The target is a phage tail assembly chaperone from Hydrogenophaga sp.

Target sequence: MFNLTPSPTFRAQVPLSVPGSAKPLEVVFVFRHKTRSAMEKWLTRFVSGPSAEVLGEVIEGWELKRDGEAVEYSHTALAELCESYTPAMGEISDAYILEITRAKRKN

Starting nanobody, numbered sequentially rather than by an antibody scheme: QVQLVESGGGLVQPGRSLRLSCAASGYDLSKGITAWYRQAPGKQRELVASIARKDFTVYADSVKGRFTISRDNGKNTVYLQMNSLKPEDTAVYYCNVVLKDYWGQGTQVTVSS

Co-folded model of the target and the binder:
């Protein structure tokens, strides 16, 4: 049930804004787990100089599809996403921070 | 339209405290990362502290244990409590919403004997 050694990755849905759409597109990302101290170091770097490269350090992949076909994750694809969709970097980083820090409640 | 307004700066003696405020309008500070930066004359602007969602905070090594960043979501305001101030803390302090390029005008903090 509870494991003292966390899984190296976790999945989270990221709401990505699309121009002209009233609703965001939910995309599953696979993120790297970090200890509190590693998270503090990463966030300090990200806040000091936000970039797709620094953001990519916490991403292992995504479950993005186009016409039923998987879109392969790569650092180049991440950089293109962030360049093409101005809100994306913020939406991805917010989802990562929220999920890795969120205390979840069960019924 | 987004506005950030810093306040609470001043001239104080070493060892004293100040509390800076960054009040926002047009943007909900709980939805992103707010950071305090400082810039002394002739030096590069440097990160002091930041607060992310779920109050996840980070601090520069030079201020750890002396400064505390916090947020009051009801007032849409981020604070920087600065204790045990040193002459090295003298700078203009700015708040910023990371990735949104929303900056305040800055507030001067001067720590002098």
């Amino acid at each position: 049930m509870f494991n003292l050694t966390p899984s190296p990755t976790f999945r989270a849905q990221v709401p990505l804004s699309v121009p002209g759409s009233a609703k965001p597109l939910e995309v599953v990302f696979v993120f790297r787990h970090k200890t509190r101290s590693a998270m503090e170091k990463w966030l300090t770097r990200f806040v000091s100089g936000p970039s797709a490269e620094v953001l990519g350090e916490v991403i292992e992949g995504w479950e993005l599809k186009r016409d039923g076909e998987a879109v392969e994750y790569s650092h180049t694809a991440l950089a293109e996403l962030c360049e093409s969709y101005t809100p994306a970097m913020g939406e991805i980083s917010d989802a990562y921070i929220l999920e890795i820090t969120r205390a979840k409640r069960k019924n | 339209q987004v506005q950030l307004v810093e306040s609470g700066g001043g001239l104080v003696q070493p060892g004293r405290s100040l509390r800076l405020s960054c009040a926002a309008s047009g943007y909900d500070l709980s939805k992103g990362i707010t950071a305090w930066y400082r810039q002394a004359p002739g030096k590069q602007r440097e990160l002091v502290a930041s607060i992310a969602r779920k109050d996840f905070t980070v601090y520069a090594d030079s201020v750890k244990g002396r400064f505390t960043i916090s947020r009051d979501n009801g007032k849409n305001t981020v604070y920087l409590q600065m204790n045990s101030l040193k002459p090295e803390d003298t700078a203009v302090y700015y708040c910023n919403v990371v990735l949104k390029d929303y900056w305040g005008q800055g507030t001067q903090v001067t720590v002098s004997s």

All structures and binding outcomes here are computed from models of the binder and target together, not measured.

The first variant carries I33F in CDR1, where the binder's Ile33 rests against the target's Val47 and Ile97. Predicted binding is weaker. The ring keeps these contacts and adds target Leu43, so lost contact is not the explanation; a flat ring may fit less well than a branched chain.

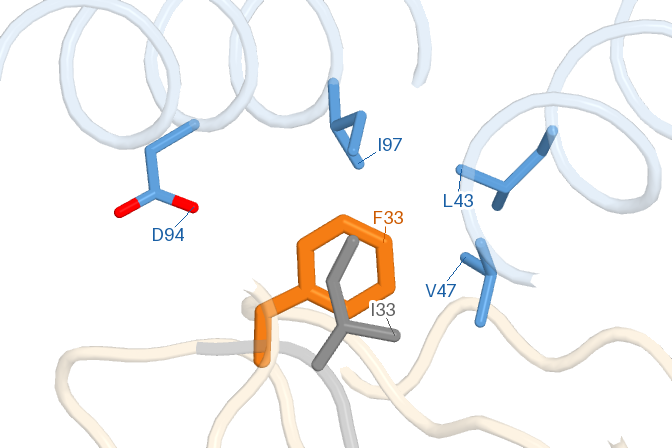
I33F near target Leu43, Val47, Asp94 and Ile97, with the old side chain gray, the new one orange and the target blue. In every panel, a dashed line is a polar contact in that particular model; a bond that most other predictions lack is treated as absent in the text.

Next come A52S, K54Y and L99Q. The binder's Ala52 touches target Ile97, Lys54 touches Leu98, and Leu99 lies against Phe46, Pro50 and Met89. This is a far poorer predicted binder. Ser52 only grazes Ile97, Tyr54 keeps Leu98, and Gln99 trades its hydrophobic partners for Gly90. Thinner packing may contribute, but no swap can be blamed individually.

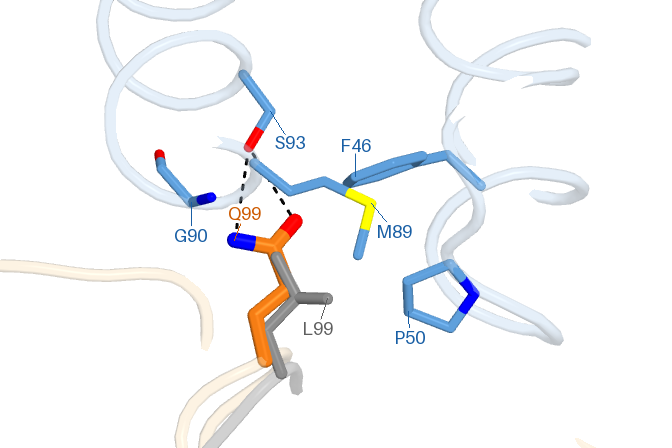
L99Q near target Phe46, Pro50, Met89, Gly90 and Ser93.

I33W and L99T together replace the binder residues facing target Val47 and Ile97 and the patch around Pro50. The calculation disfavors the pair. Trp33 adds target Leu43 and Phe46, Thr99 exchanges Met89 for Gly90, and binder residues 56 and 58 lose Glu40. The bulky indole may be displacing the binder.

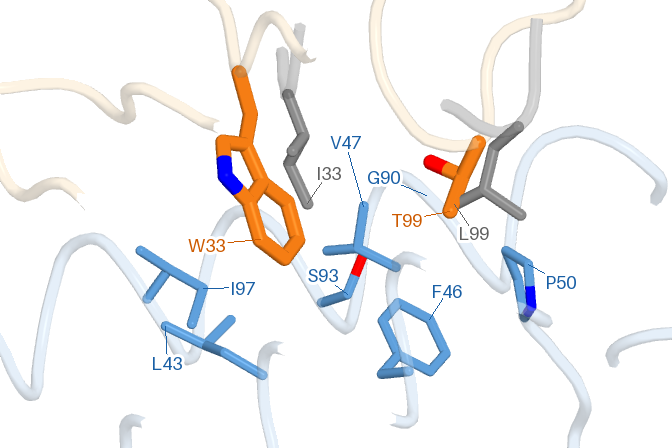
L99T and I33W near target Leu43, Phe46, Val47, Pro50 and Ile97.

Another variant combines R53N, F56Y, V58N and V98W. The binder's Arg53 meets target Asp94, Phe56 and Val58 cover the helix around Glu40 and Leu43, and Val98 touches Val47. Predicted binding is much weaker. The model finds no reliable placement for the binder, so contacts cannot explain the result.

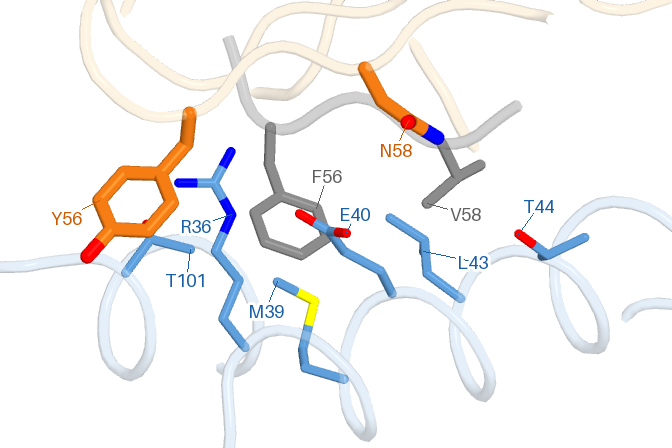
F56Y and V58N with target Arg36, Met39, Glu40, Leu43, Thr44 and Thr101.

A52L enlarges the CDR2 alanine beside target Ile97. The variant is a poorer predicted binder. Leu52 also reaches target Leu43, but binder Ile33 and Ser50 lose Val47, and Val58 loses Glu40. The larger side chain probably wedges its neighbors away.

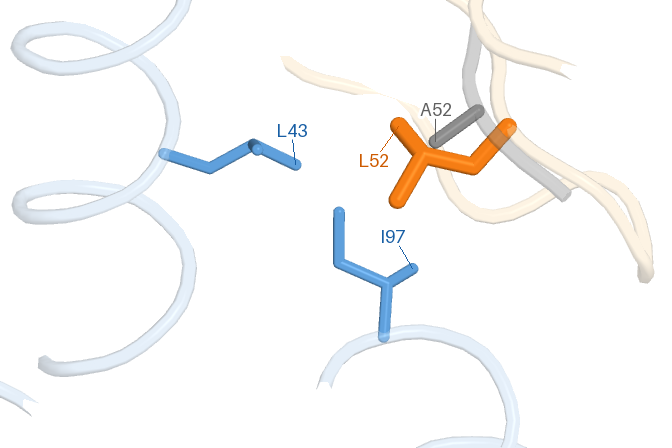
A52L near target Leu43 and Ile97.

S50T adds a methyl group to the binder serine that touches target Val47. Predicted binding is stronger, and this variant becomes the parent, the design on which further swaps are made. Thr50 only brushes target Leu43 and Val47, and binder Ile33 loses Val47, so these contacts do not explain the gain.

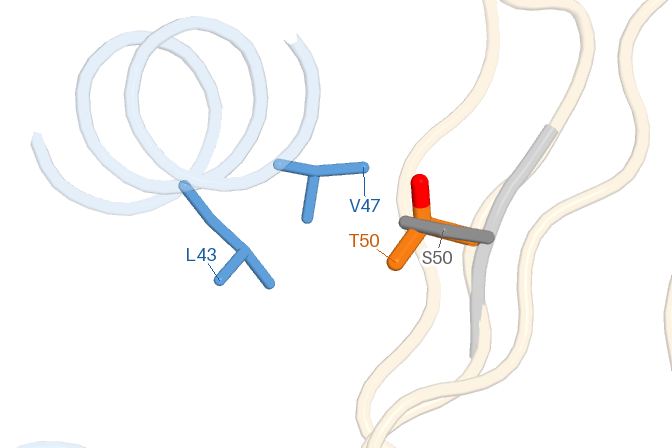
S50T near target Leu43 and Val47.

The reversion T50S is tried with R53A and F56I. Besides Thr50's light contacts, the parent has Arg53 salt-bridged to target Asp94 and Phe56 spread across Arg36, Met39, Glu40, Leu43 and Thr101. The calculation disfavors this variant. Ser50 regains Val47, but Ala53 cannot form the bridge and Ile56 keeps only Thr101. The combined losses may go uncompensated.

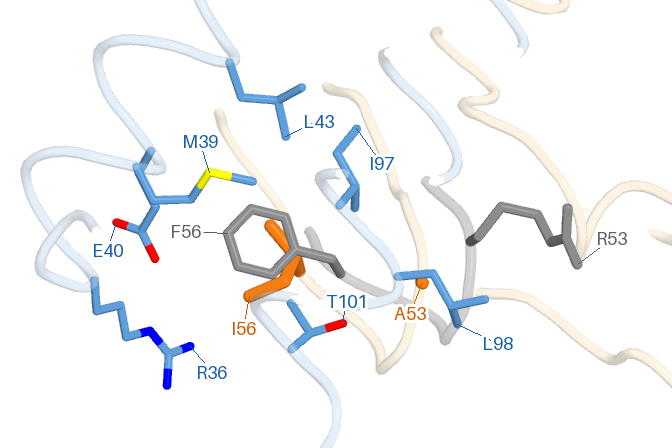
F56I and R53A near target Arg36, Met39, Glu40, Leu43, Ile97, Leu98 and Thr101.

R53P, K54P, V58I and V98M follow. The binder's Arg53 pairs with target Asp94 and shares Leu98 with Lys54, while Val58 touches Glu40 and Val98 touches Val47. The result is a better predicted binder and the new parent. Pro53 lies against target Ile97 and Leu98, Pro54 against Thr101, and Ile58 against Leu43, Thr44 and Val47. Met98 keeps Val47, and binder Lys100 takes over the bridge to Asp94. The prolines may stiffen CDR2 while offering nonpolar surface to the helix, though the credit cannot be divided among the swaps.

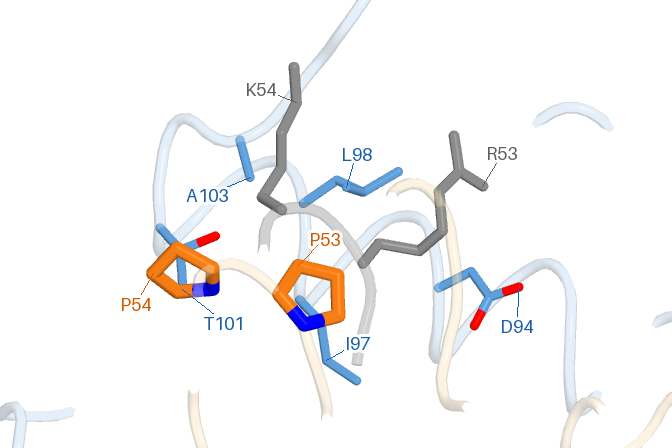
R53P and K54P near target Asp94, Ile97, Leu98, Thr101 and Ala103.

T50S and F56I return, now with L99N. The parent's Thr50 touches target Val47, Phe56 spans Arg36 to Leu43, and Leu99 covers Phe46, Pro50, Met89 and Gly90. The calculation favors this variant, which becomes the parent. Ser50 keeps Val47, Ile56 retains only Met39, and Asn99 skims Thr86 and Pro87. Elsewhere, binder Ile33 trades Val47 for Leu43 and Phe46, and Tyr27 hydrogen-bonds to Asp94 as the Lys100 bridge disappears. Smaller side chains may let CDR1 settle differently. T50S and F56I were also in a disfavored variant, so their company appears to matter.

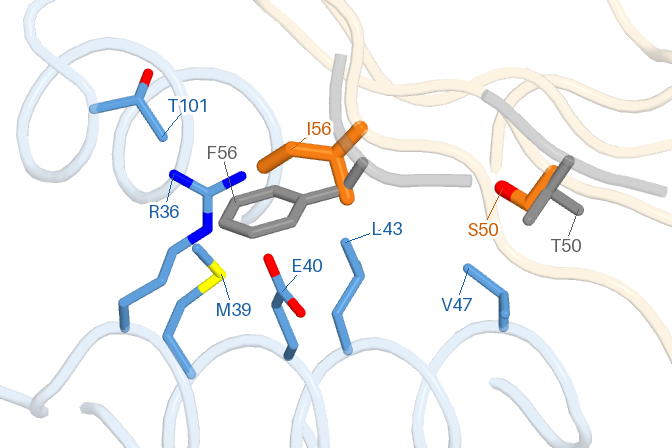
F56I and T50S near target Arg36, Met39, Glu40, Leu43, Val47 and Thr101.

K31L, I56V and I58Y alter a binder lysine that grazes target Asp94, Leu98 and Asn107, and the isoleucines touching Met39 (Ile56) and Leu43 and Thr44 (Ile58). Predicted binding is far weaker. The binder shifts, with Val56 moving to target Glu40 and Leu43 and Tyr58 to Thr44, Val47 and Ser48, while Leu31 makes only faint contact. Binder Tyr27 loses its hydrogen bond, and Ile33 loses Leu43 and Phe46. Tyrosine's bulk could drive the shift, but it is not tested alone.

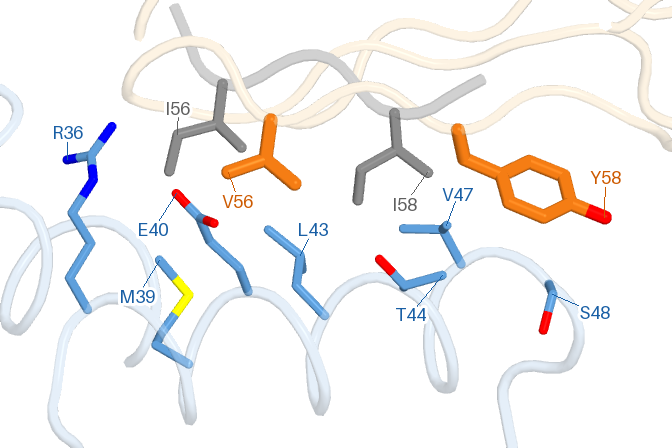
I58Y and I56V near target Arg36, Met39, Glu40, Leu43, Thr44, Val47 and Ser48.

I33Y replaces a binder isoleucine now nestled among target Leu43, Phe46, Ser93 and Ile97, with a backbone hydrogen bond to Asp94. The calculation strongly disfavors it. Tyr33 keeps that bond but trades Leu43 and Ser93 for Val47, while binder Leu47, Ser50 and Pro53 each lose contact with a partner. The ring seems too large for the hollow between the helices.

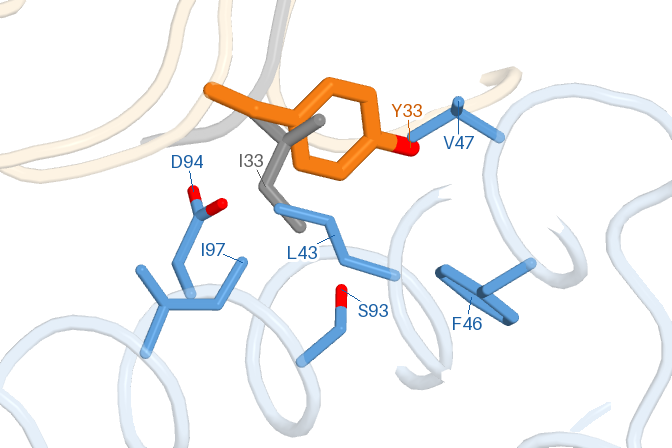
I33Y near target Leu43, Phe46, Val47, Ser93, Asp94 and Ile97.

I33R puts a long, charged side chain among the same target residues. It makes a much poorer predicted binder, with no dependable modeled arrangement. Burying a charge in this largely hydrophobic site is probably costly, even with target Asp94 nearby.

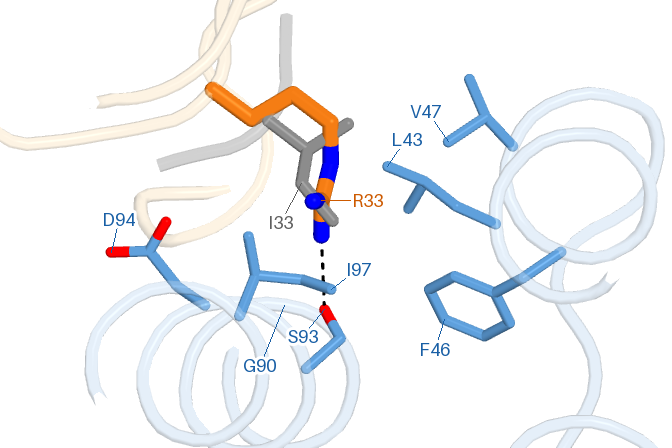
I33R with target Leu43, Phe46, Val47, Gly90, Ser93, Asp94 and Ile97.

Y27R and D55E change the binder tyrosine hydrogen-bonded to target Asp94 and an aspartate with no steady partner. Predicted binding is stronger, and both swaps pass into the parent. Arg27 forms a salt bridge with Asp94, binder Lys31 gains target Leu98, and Lys100 gains Pro50. Since Glu55 still has no steady contact, the charge pair is the likelier cause, although neither swap is isolated.

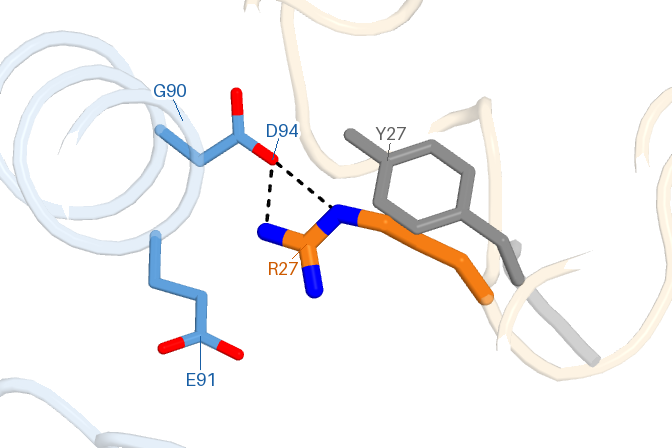
Y27R near target Gly90, Glu91 and Asp94.

I33Y is now paired with S50I, changing the binder residue in the hydrophobic hollow and the serine on target Val47. The variant is strongly disfavored by the calculation. Ile50 keeps Val47, but Tyr33 touches only Phe46 and Val47 and loses the backbone bond to Asp94. Binder Ile58 slips from Leu43 and Thr44 to Glu40, again suggesting crowding.

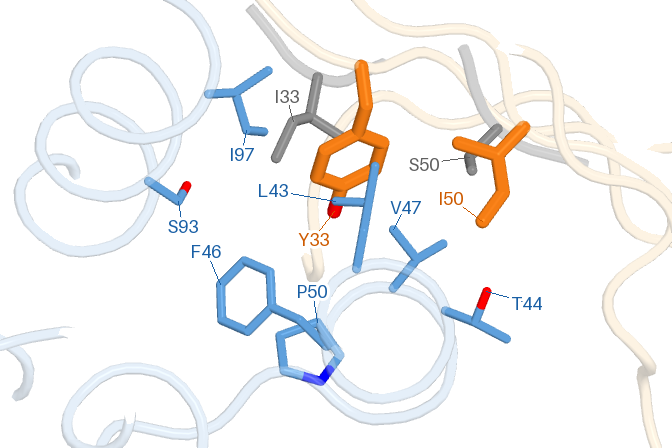
I33Y and S50I near target Leu43, Thr44, Phe46, Val47, Pro50, Ser93 and Ile97.

K31V, A52V, K100I and D101E come together. The binder's Lys31 touches target Leu98, Ala52 brushes Leu43 and Ile97, Lys100 lies along Pro50 and Met89, and Asp101 touches Thr86. Predicted binding is weaker. Val31 makes only light contact, Ile100 loses Met89, and Glu101 approaches the like charge of target Glu83. Val52 presses closer as binder Pro53 loses Ile97 and Leu98, echoing the displacement seen with Leu52. Any of these could contribute.

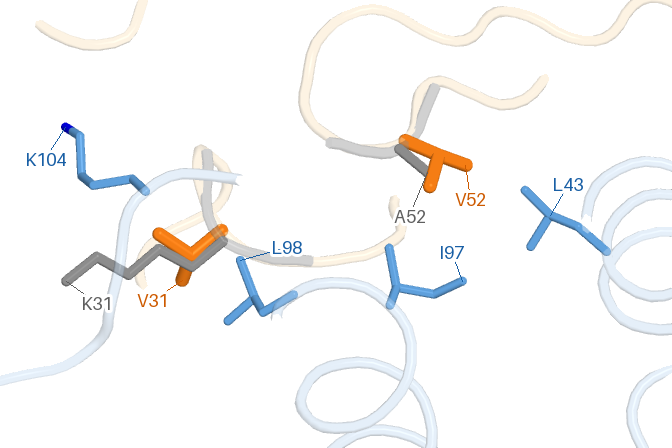
K31V and A52V near target Leu43, Ile97, Leu98 and Lys104.

D101A removes the carboxylate from the CDR3 residue touching target Thr86. Predicted binding is essentially unchanged, and the parent stays. Ala101 keeps the contact, suggesting that the charge matters little here.

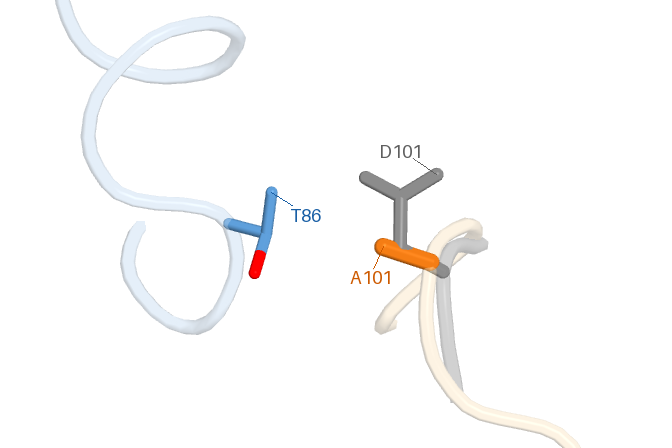
D101A near target Thr86.

The best design overall, a far better predicted binder than the start, carries Y27R, R53P, K54P, D55E, F56I, V58I, V98M and L99N, with position 50 back to serine.

Its sequence is: QVQLVESGGGLVQPGRSLRLSCAASGRDLSKGITAWYRQAPGKQRELVASIAPPEITIYADSVKGRFTISRDNGKNTVYLQMNSLKPEDTAVYYCNVMNKDYWGQGTQVTVSS

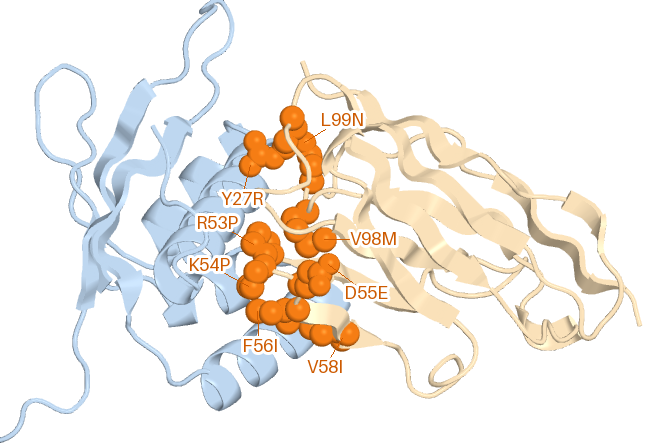
The whole final complex, with the target pale blue, the binder pale orange and the side chains that differ from the start as orange spheres.

The predictions favor compact, nonpolar side chains against this target's helices. Binder position 33 is best left as isoleucine, among target Leu43, Phe46 and Ile97. Small residues suit its neighbors: serine or threonine at 50, beside target Val47, and alanine at 52. The favored design also sets binder Pro53 and Pro54 against target Ile97, Leu98 and Thr101, and Ile56 and Ile58 along the helix from Arg36 to Thr44. Binder Met98 covers target Phe46, Val47 and Pro50 and makes a backbone hydrogen bond with Gly90. Most of these choices are supported only in combination.

Among polar contacts, the calculation favors a partner for target Asp94, best supplied here by binder Arg27, and the design retains the hydrogen bond from framework Tyr37 to the backbone of target Val47. Binder position 99 can be polar, and 101 need not be charged. The predictions argue against aromatic rings or arginine at 33 and bulk at 52, and, less certainly, against a ring at 58 or an acid reaching toward target Glu83.